The target is bacterial single-stranded DNA-binding protein.

Target sequence: MDREMININANLVKEAEFSEFEKDGESVQVANFALVKNYGKGKEYTNCSVYGEKVEIVKEFEKGDLIHVFGYFKENKKGDKIYKNFIVKSLNKIEKRQENEEE

Starting minibinder sequence: NNMSPADKAEEAELLRAMAPLRRMKRRIQNTHADLQDQLNAAGDDGDDIIAMQKAVDKIGDKVFLPLFLLEERLAEVRQ

Computed backbone of the complex, before any changes:
């Protein structure tokens, strides 16, 4: 029915790839990156896309960082291929040393 | 700053409502990270830890949605 928004916490595989395209005479920034979650016997990869102003947050991420993303999966068909991409609406780097007494 | 008194009042209300959700978000994210550290150390014996992470993530789904909606409204008020 409705697209379900979920959160994923996983490690950044490598530095994000940045690009942009023009829409209606304005530049729209894009960041694409992959996250990996280790669950013991295997790994799960999630391909993520961030659009707009939040791309600036992604520029601060480094390989191996623990990243929280909140958003939804979107499937796209091109011929016989199905692409599943996670569209990010909110994100942050998780830094455990900042967990105490934030105001 | 072109915010009306009504907009400033709404901004304050939004920030007040968001504060506990932001604290819960941090706790949920840190709990997941701690469980991930345990999972990495456990190797093949991690099924119970995975189940706990899924439970924490499920709780997080219920926190992150209302927080996101409040953040979107806050951005609108500040325009």
């Amino acid at each position: 029915m409705d697209r379900e928004m979920i959160n994923i916490n996983a490690n950044l595989v490598k530095e994000a790839e940045f690009s942009e395209f023009e829409k209606d005479g304005e530049s729209v920034q894009v960041a694409n990156f992959a996250l990996v979650k280790n669950y013991g016997k295997g790994k799960e990869y999630t391909n993520c896309s961030v659009y707009g102003e939040k791309v600036e947050i992604v520029k601060e991420f480094e390989k191996g960082d623990l990243i929280h993303v909140f958003g939804y999966f979107k499937e796209n068909k091109k011929g016989d291929k199905i692409y599943k991409n996670f569209i990010v609406k909110s994100l942050n780097k998780i830094e455990k040393r900042q967990e105490n007494e934030e105001e | 700053n072109n915010m009306s008194p009504a907009d400033k009042a709404e901004e304050a209300e939004l920030l007040r409502a968001m504060a506990p959700l932001r604290r819960m978000k941090r706790r949920i994210q840190n709990t997941h990270a701690d469980l991930q550290d345990q999972l990495n150390a456990a190797g093949d014996d991690g099924d119970d830890i995975i189940a706990m992470q899924k439970a924490v993530d499920k709780i997080g789904d219920k926190v992150f949605l209302p927080l996101f909606l409040l953040e979107e409204r806050l951005a609108e008020v500040r325009q």

All structures and binding effects described here are computed, and none has been measured.

## Step 1: N30Q/F68E

With N30Q/F68E, predicted affinity is far lower. In the starting binder, Asn30 on helix 1 only grazes the target, whereas Phe68 on helix 2 rests against target Met5, Phe70 and Lys89. The variant cannot be placed reliably. Putting a charge on that largely nonpolar patch is the likelier cause, though neither substitution is tested alone.

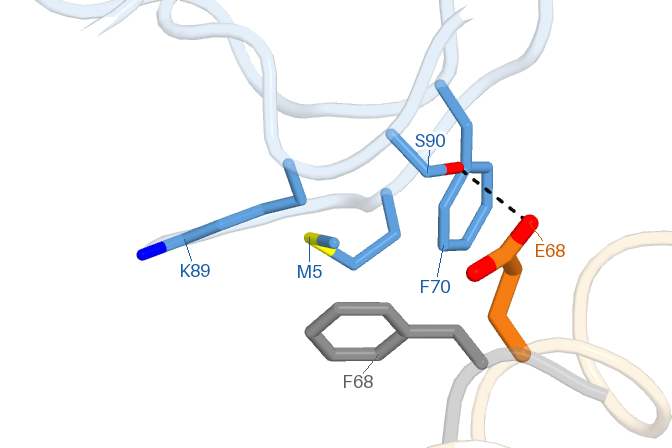
F68E beside target Met5, Phe70, Lys89 and Ser90, with the old side chain in gray, the new one in orange and target residues in blue. The close-ups each come from a single predicted structure, whose polar contacts are dashed; a bond that most other predictions lack is treated as absent in the text.

## Step 2: D44I/D61L

The D44I/D61L variant is predicted to bind much worse than the starting design. In the binder's loop, Ile44 loses the contact that aspartate makes with target Lys41. On helix 2, Leu61 removes a negative charge near target Glu4, but trades a hydrogen bond to Asn7 for packing against Ile6 and Phe70. The binder also shifts, and its Gln36 loses hydrogen bonds to target Lys37 and Asn38.

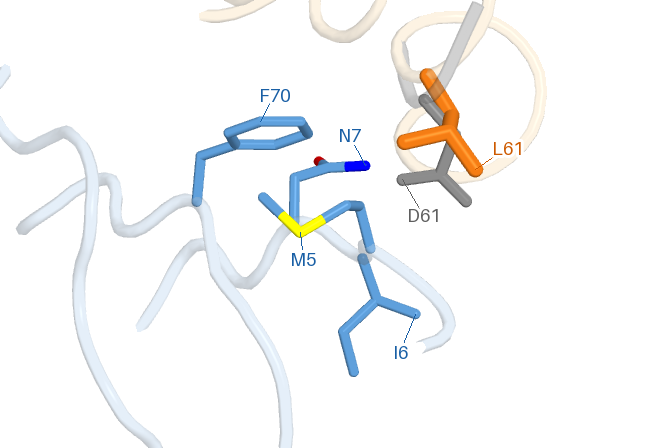
D61L with target Met5, Ile6, Asn7 and Phe70.

## Step 3: R26K/L65R

R26K/L65R is predicted to be tolerated, without a gain. On helix 1, Lys26 gives up arginine's salt bridge to target Glu102. On helix 2, Arg65 keeps leucine's contact with target Phe70 and adds a hydrogen bond to the Met5 backbone. Loss and gain may cancel, and the starting design stays.

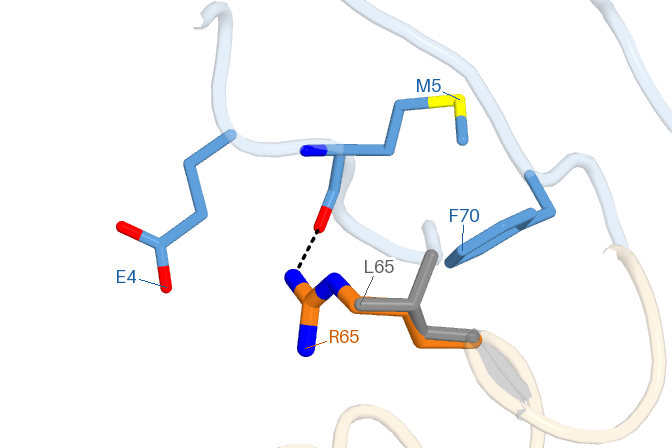
L65R near target Glu4, Met5 and Phe70.

## Step 4: K25E/D34E

K25E/D34E, both on helix 1, is predicted to diminish binding sharply. Binder Lys25 donates a hydrogen bond to target Asn92, which Glu25 scarcely reaches. Binder Asp34 forms a salt bridge with target Lys96, which Glu34 fails to keep despite its identical charge. Either loss could contribute.

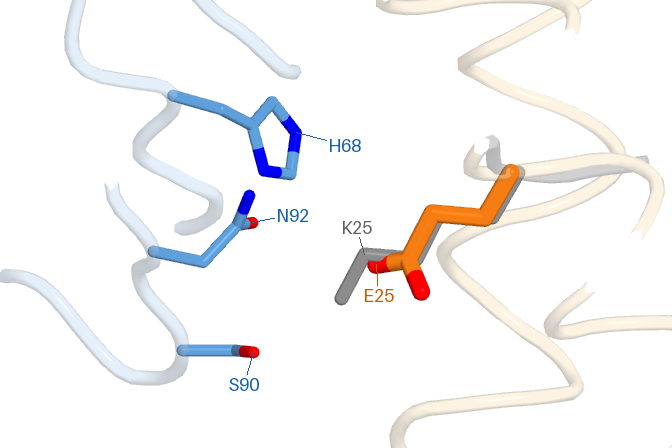
K25E beside target His68, Ser90 and Asn92.

## Step 5: L39I/D61L

The L39I/D61L variant is less likely to bind, by the model. Ile39 on helix 1 lies against target Tyr39, as leucine does, while binder Leu61 again exchanges the hydrogen bond to target Asn7 for contact with Phe70. Both variants carrying D61L fare poorly, which suggests, without isolating it, that this position needs a polar partner for Asn7.

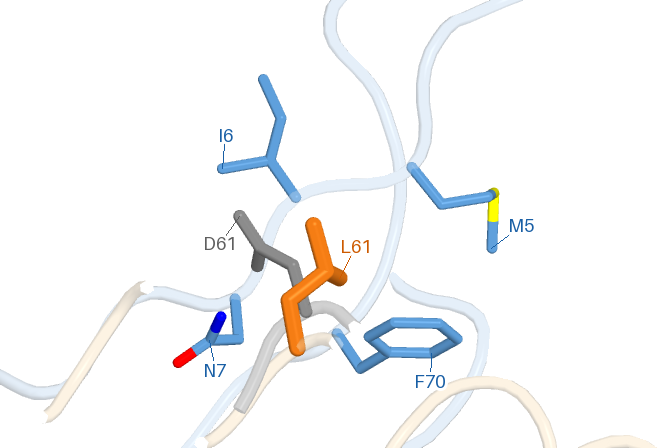
D61L among target Met5, Ile6, Asn7 and Phe70.

## Step 6: H32R/L65F

H32R/L65F leaves predicted affinity about the same and is not kept. Arg32 on helix 1 retains histidine's contact with target Asn9 and adds a hydrogen bond to its backbone. Binder Phe65 covers target Met5 as well as Phe70. Losses elsewhere, including the bond from binder Lys25 to target Asn92, may offset these additions.

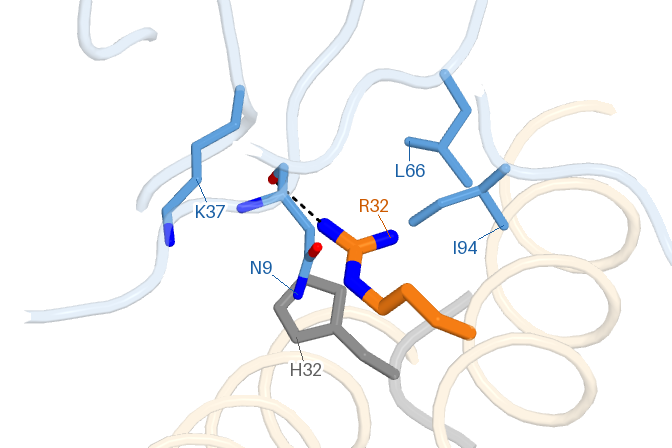
H32R with target Asn9, Lys37, Leu66 and Ile94.

## Step 7: H32Q/D57N

H32Q/D57N is predicted to be advantageous and gives the best design so far. Asn57 on helix 2 preserves aspartate's backbone hydrogen bond with target Asn7 and also bonds to Asn9, while binder Gln32 touches Asn9 more lightly than histidine does. An amide can both donate and accept hydrogen bonds, which may suit this asparagine-bearing strand. The effects cannot be separated, and both substitutions are carried forward.

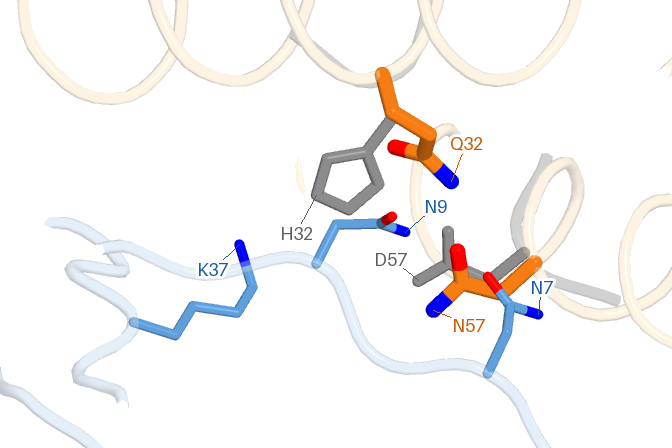
D57N and H32Q near target Asn7, Asn9 and Lys37.

## Step 8: L39D/L65S

Adding L39D/L65S makes predicted affinity much lower. Binder Leu39 and Leu65 lean on target Tyr39 and Phe70 respectively, and their replacements hardly touch those residues. Small polar side chains probably cover the aromatic surfaces too poorly. Binder Asn57 also loses its bond to target Asn9.

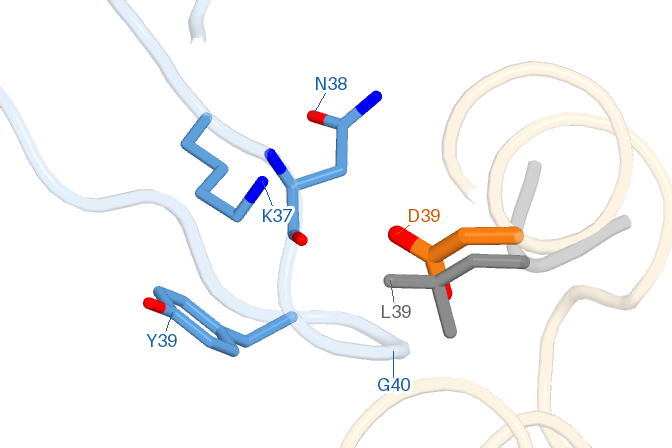
L39D beside target Lys37, Asn38, Tyr39 and Gly40.

## Step 9: D34E

D34E alone is predicted to be neutral and is not adopted. In the best design so far, binder Asp34 no longer has a lasting target contact, and Glu34 makes none either. This points toward K25E as the damaging part of step 4, although Asp34 still has a salt bridge to lose in that earlier design.

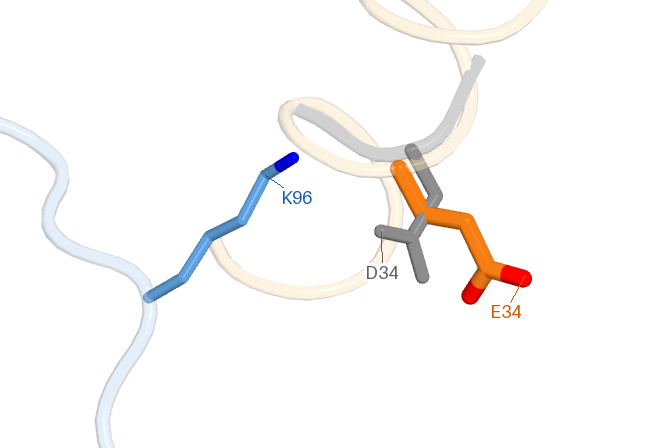
D34E with target Lys96.

## Step 10: R26Q/D44E

The R26Q/D44E variant is predicted to bind about as well as the best design so far, which stays in place. Binder Arg26 has no stable partner by now, whereas Gln26 bonds to the backbone of target Glu95 and lies against Arg97. In the loop, Glu44 has less contact with target Lys41 than aspartate does. Binder Asn57 and Asp61 also lose backbone hydrogen bonds with target Asn7, perhaps balancing the gains.

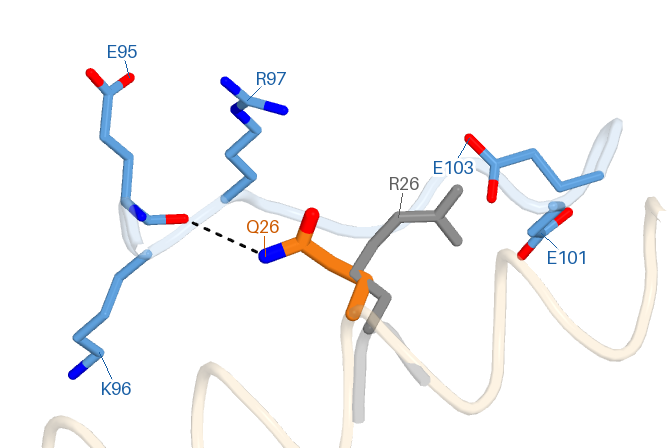
R26Q near target Glu95, Lys96, Arg97, Glu101 and Glu103.

## Step 11: A33L

A33L is predicted to diminish binding. Ala33 on helix 1 just brushes target Leu66 and Ile94, while leucine presses on both and on Glu95 and Lys96. However, binder Gln36 and Asp61 lose hydrogen bonds to the target backbone. The extra bulk may keep the rest of the binder from seating properly.

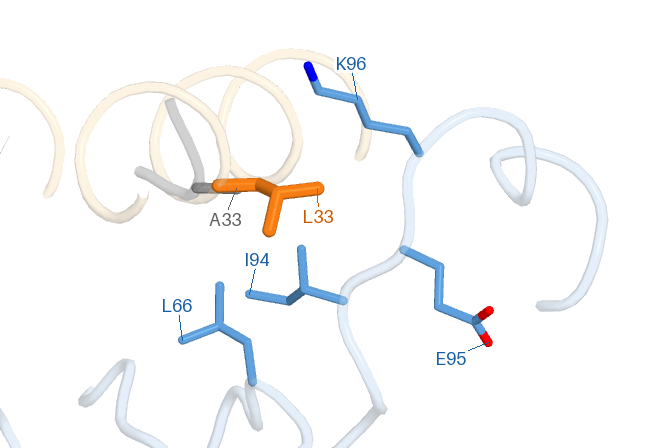
A33L among target Leu66, Ile94, Glu95 and Lys96.

## Step 12: K25R

With K25R, the design is far less likely to bind, by the model. Arginine keeps the charge of binder Lys25 but not its hydrogen bond to target Asn92, and helix 2 loses contacts too. Since glutamate also misses this bond, the site seems to depend on lysine's reach and compact amino group, beyond charge alone.

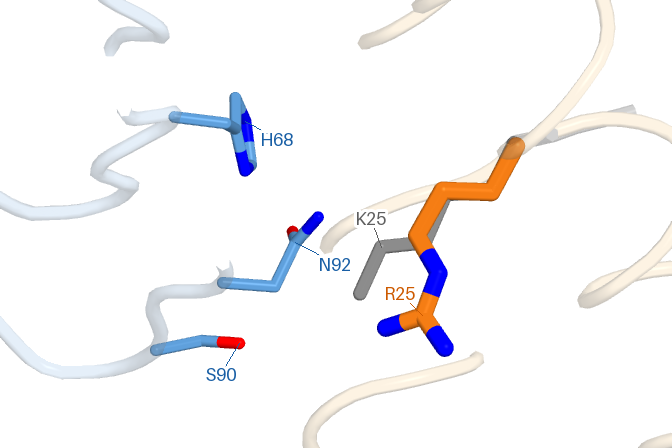
K25R beside target His68, Ser90 and Asn92.

## Step 13: N30Y/D44E

Predicted affinity is higher with N30Y/D44E, and both substitutions are carried forward. Binder Asn30 contacts target Arg97, whereas Tyr30 spreads across Glu95, Lys96, Arg97 and Glu101 and hydrogen bonds to Glu101. Binder residue 44 touches target Lys41 before and after. Tyrosine is the likelier contributor, since its ring can lie along the aliphatic parts of these charged loop residues, but it is not tested alone.

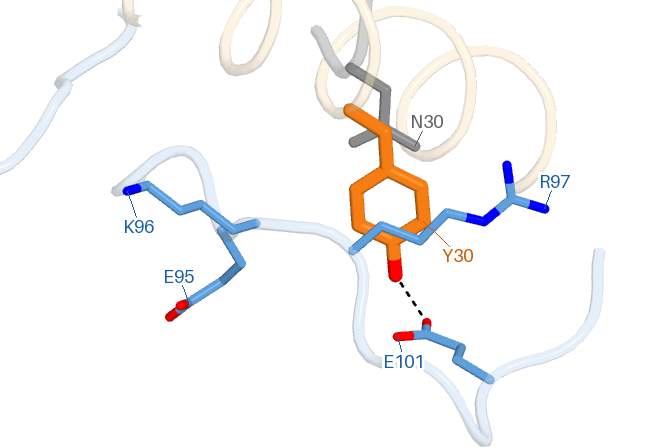
N30Y with target Glu95, Lys96, Arg97 and Glu101.

## Step 14: Q32N/D37Y

Q32N/D37Y, both on helix 1, is predicted to be severely damaging. Binder Gln32 now hydrogen bonds to target Asn9, which the shorter Asn32 only skims. Tyr37 cannot replace the salt bridge from binder Asp37 to target Lys96. Binder Lys25 and Tyr30 lose their hydrogen bonds as well, so the disturbance appears to spread along the helix.

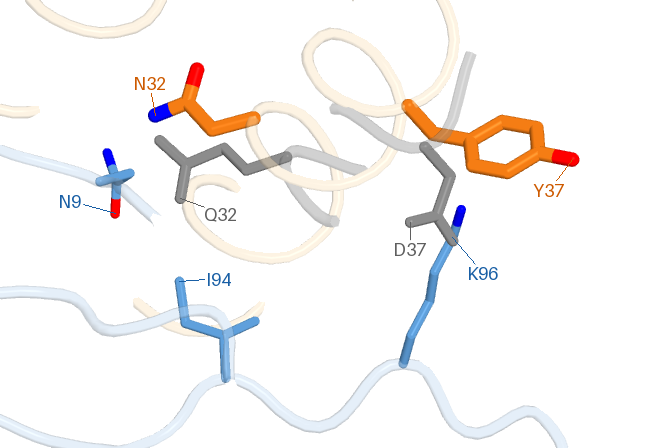
Q32N and D37Y near target Asn9, Ile94 and Lys96.

## Step 15: R26K/Q32R

The R26K/Q32R variant is predicted to bind far worse. It replaces binder Arg26, at the fringe of the interface, and Gln32, which bonds to target Asn9. No reliable bound arrangement emerges, so new contacts cannot explain the result. Lys26 and Arg32 each appear in an earlier tolerated variant, suggesting that their effects depend on the surrounding sequence.

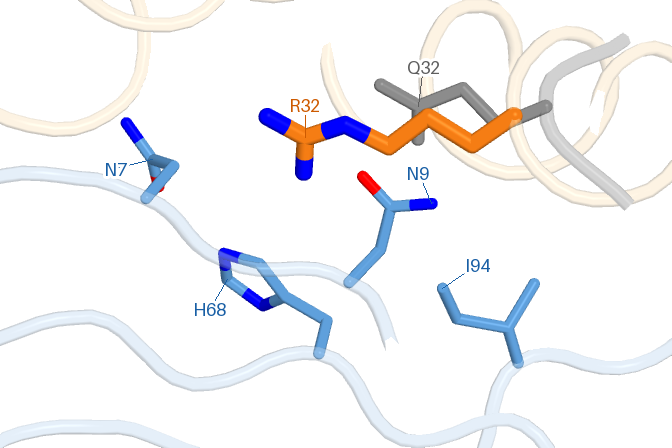
Q32R with target Asn7, Asn9, His68 and Ile94.

## Step 16: Y30S/D37Y

Y30S/D37Y lowers predicted affinity greatly. Binder Ser30 keeps none of tyrosine's contacts with the target loop. Binder Tyr37 lies against target Lys96 but lacks aspartate's complementary charge. Both variants with D37Y do badly, consistent with a useful salt bridge, though each carries another substitution.

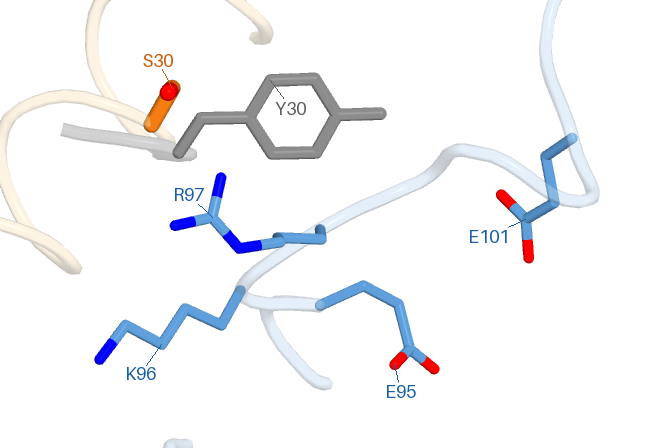
Y30S beside target Glu95, Lys96, Arg97 and Glu101.

## Step 17: L65T

L65T is predicted to boost binding and joins the best design so far. Like leucine, binder Thr65 sits against target Phe70, and it adds a hydrogen bond to Asn7. Having both a methyl and a hydroxyl group probably suits this mixed surface. In earlier paired substitutions, serine nearly loses Phe70, while arginine and phenylalanine keep it without bonding to Asn7.

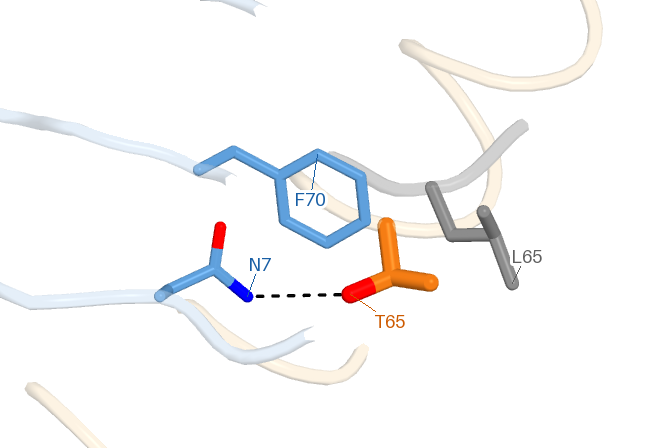
L65T with target Asn7 and Phe70.

## Step 18: Q32S

Q32S makes the design much less likely to bind, by the model. Binder Gln32 at this stage rests on target Ile94, whereas Ser32 hydrogen bonds to Asn9. The binder shifts, its Tyr30 and Ala33 leave target Lys96, and its Thr65 loses the bond to Asn7. Glutamine's length may help hold an arrangement worth more than serine's local bond.

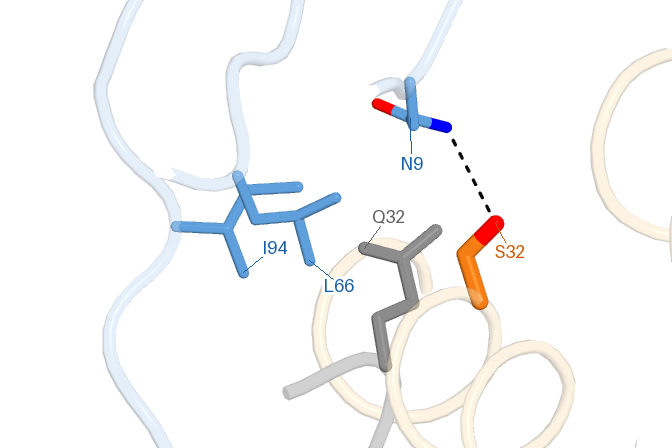
Q32S near target Asn9, Leu66 and Ile94.

## The resulting design

The best design overall carries N30Y/H32Q/D44E/D57N/L65T. It is predicted to bind far better than the starting design, and its interface is modelled with confidence.

Final sequence: NNMSPADKAEEAELLRAMAPLRRMKRRIQYTQADLQDQLNAAGEDGDDIIAMQKAVNKIGDKVFTPLFLLEERLAEVRQ

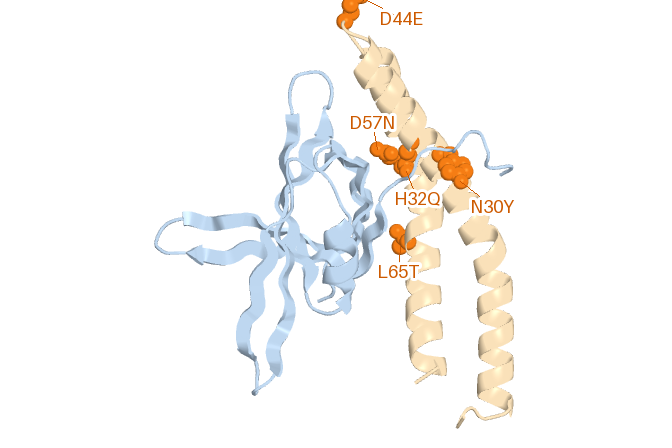
The whole final complex, with the target in pale blue, the binder in pale orange and side chains that differ from the start as orange spheres.

On binder helix 1, the predictions favor lysine at 25, which joins Gln29 in hydrogen bonding to target Asn92. They favor tyrosine at 30 against target Lys96, Arg97 and Glu101, and glutamine at 32 against Ile94. A small residue at 33 and an acidic one at 37 suit target Lys96, while binder Gln36 rests on target Asn11 and Leu66.

On helix 2, they favor nonpolar cover for the target's aromatic residues: binder Ile50 on Tyr39, Phe64 on His68 and Phe68 on Phe70. Alongside, binder Asp61 and Thr65 supply hydrogen bonds to target Asn7. Support is most direct at binder positions 25, 32, 33 and 65, where single substitutions are compared. Positions 29, 36, 50 and 64 are never varied.

The predictions argue against arginine at binder position 25, serine at 32 and leucine at 33. Less directly, paired substitutions warn against acidic residues at 25, 39 or 68, serine at 30 or 65, asparagine at 32, tyrosine at 37 and leucine at 61. Overall, they favor side chains whose length and polarity fit the site, since neither a conserved charge nor added contact ensures better predicted binding.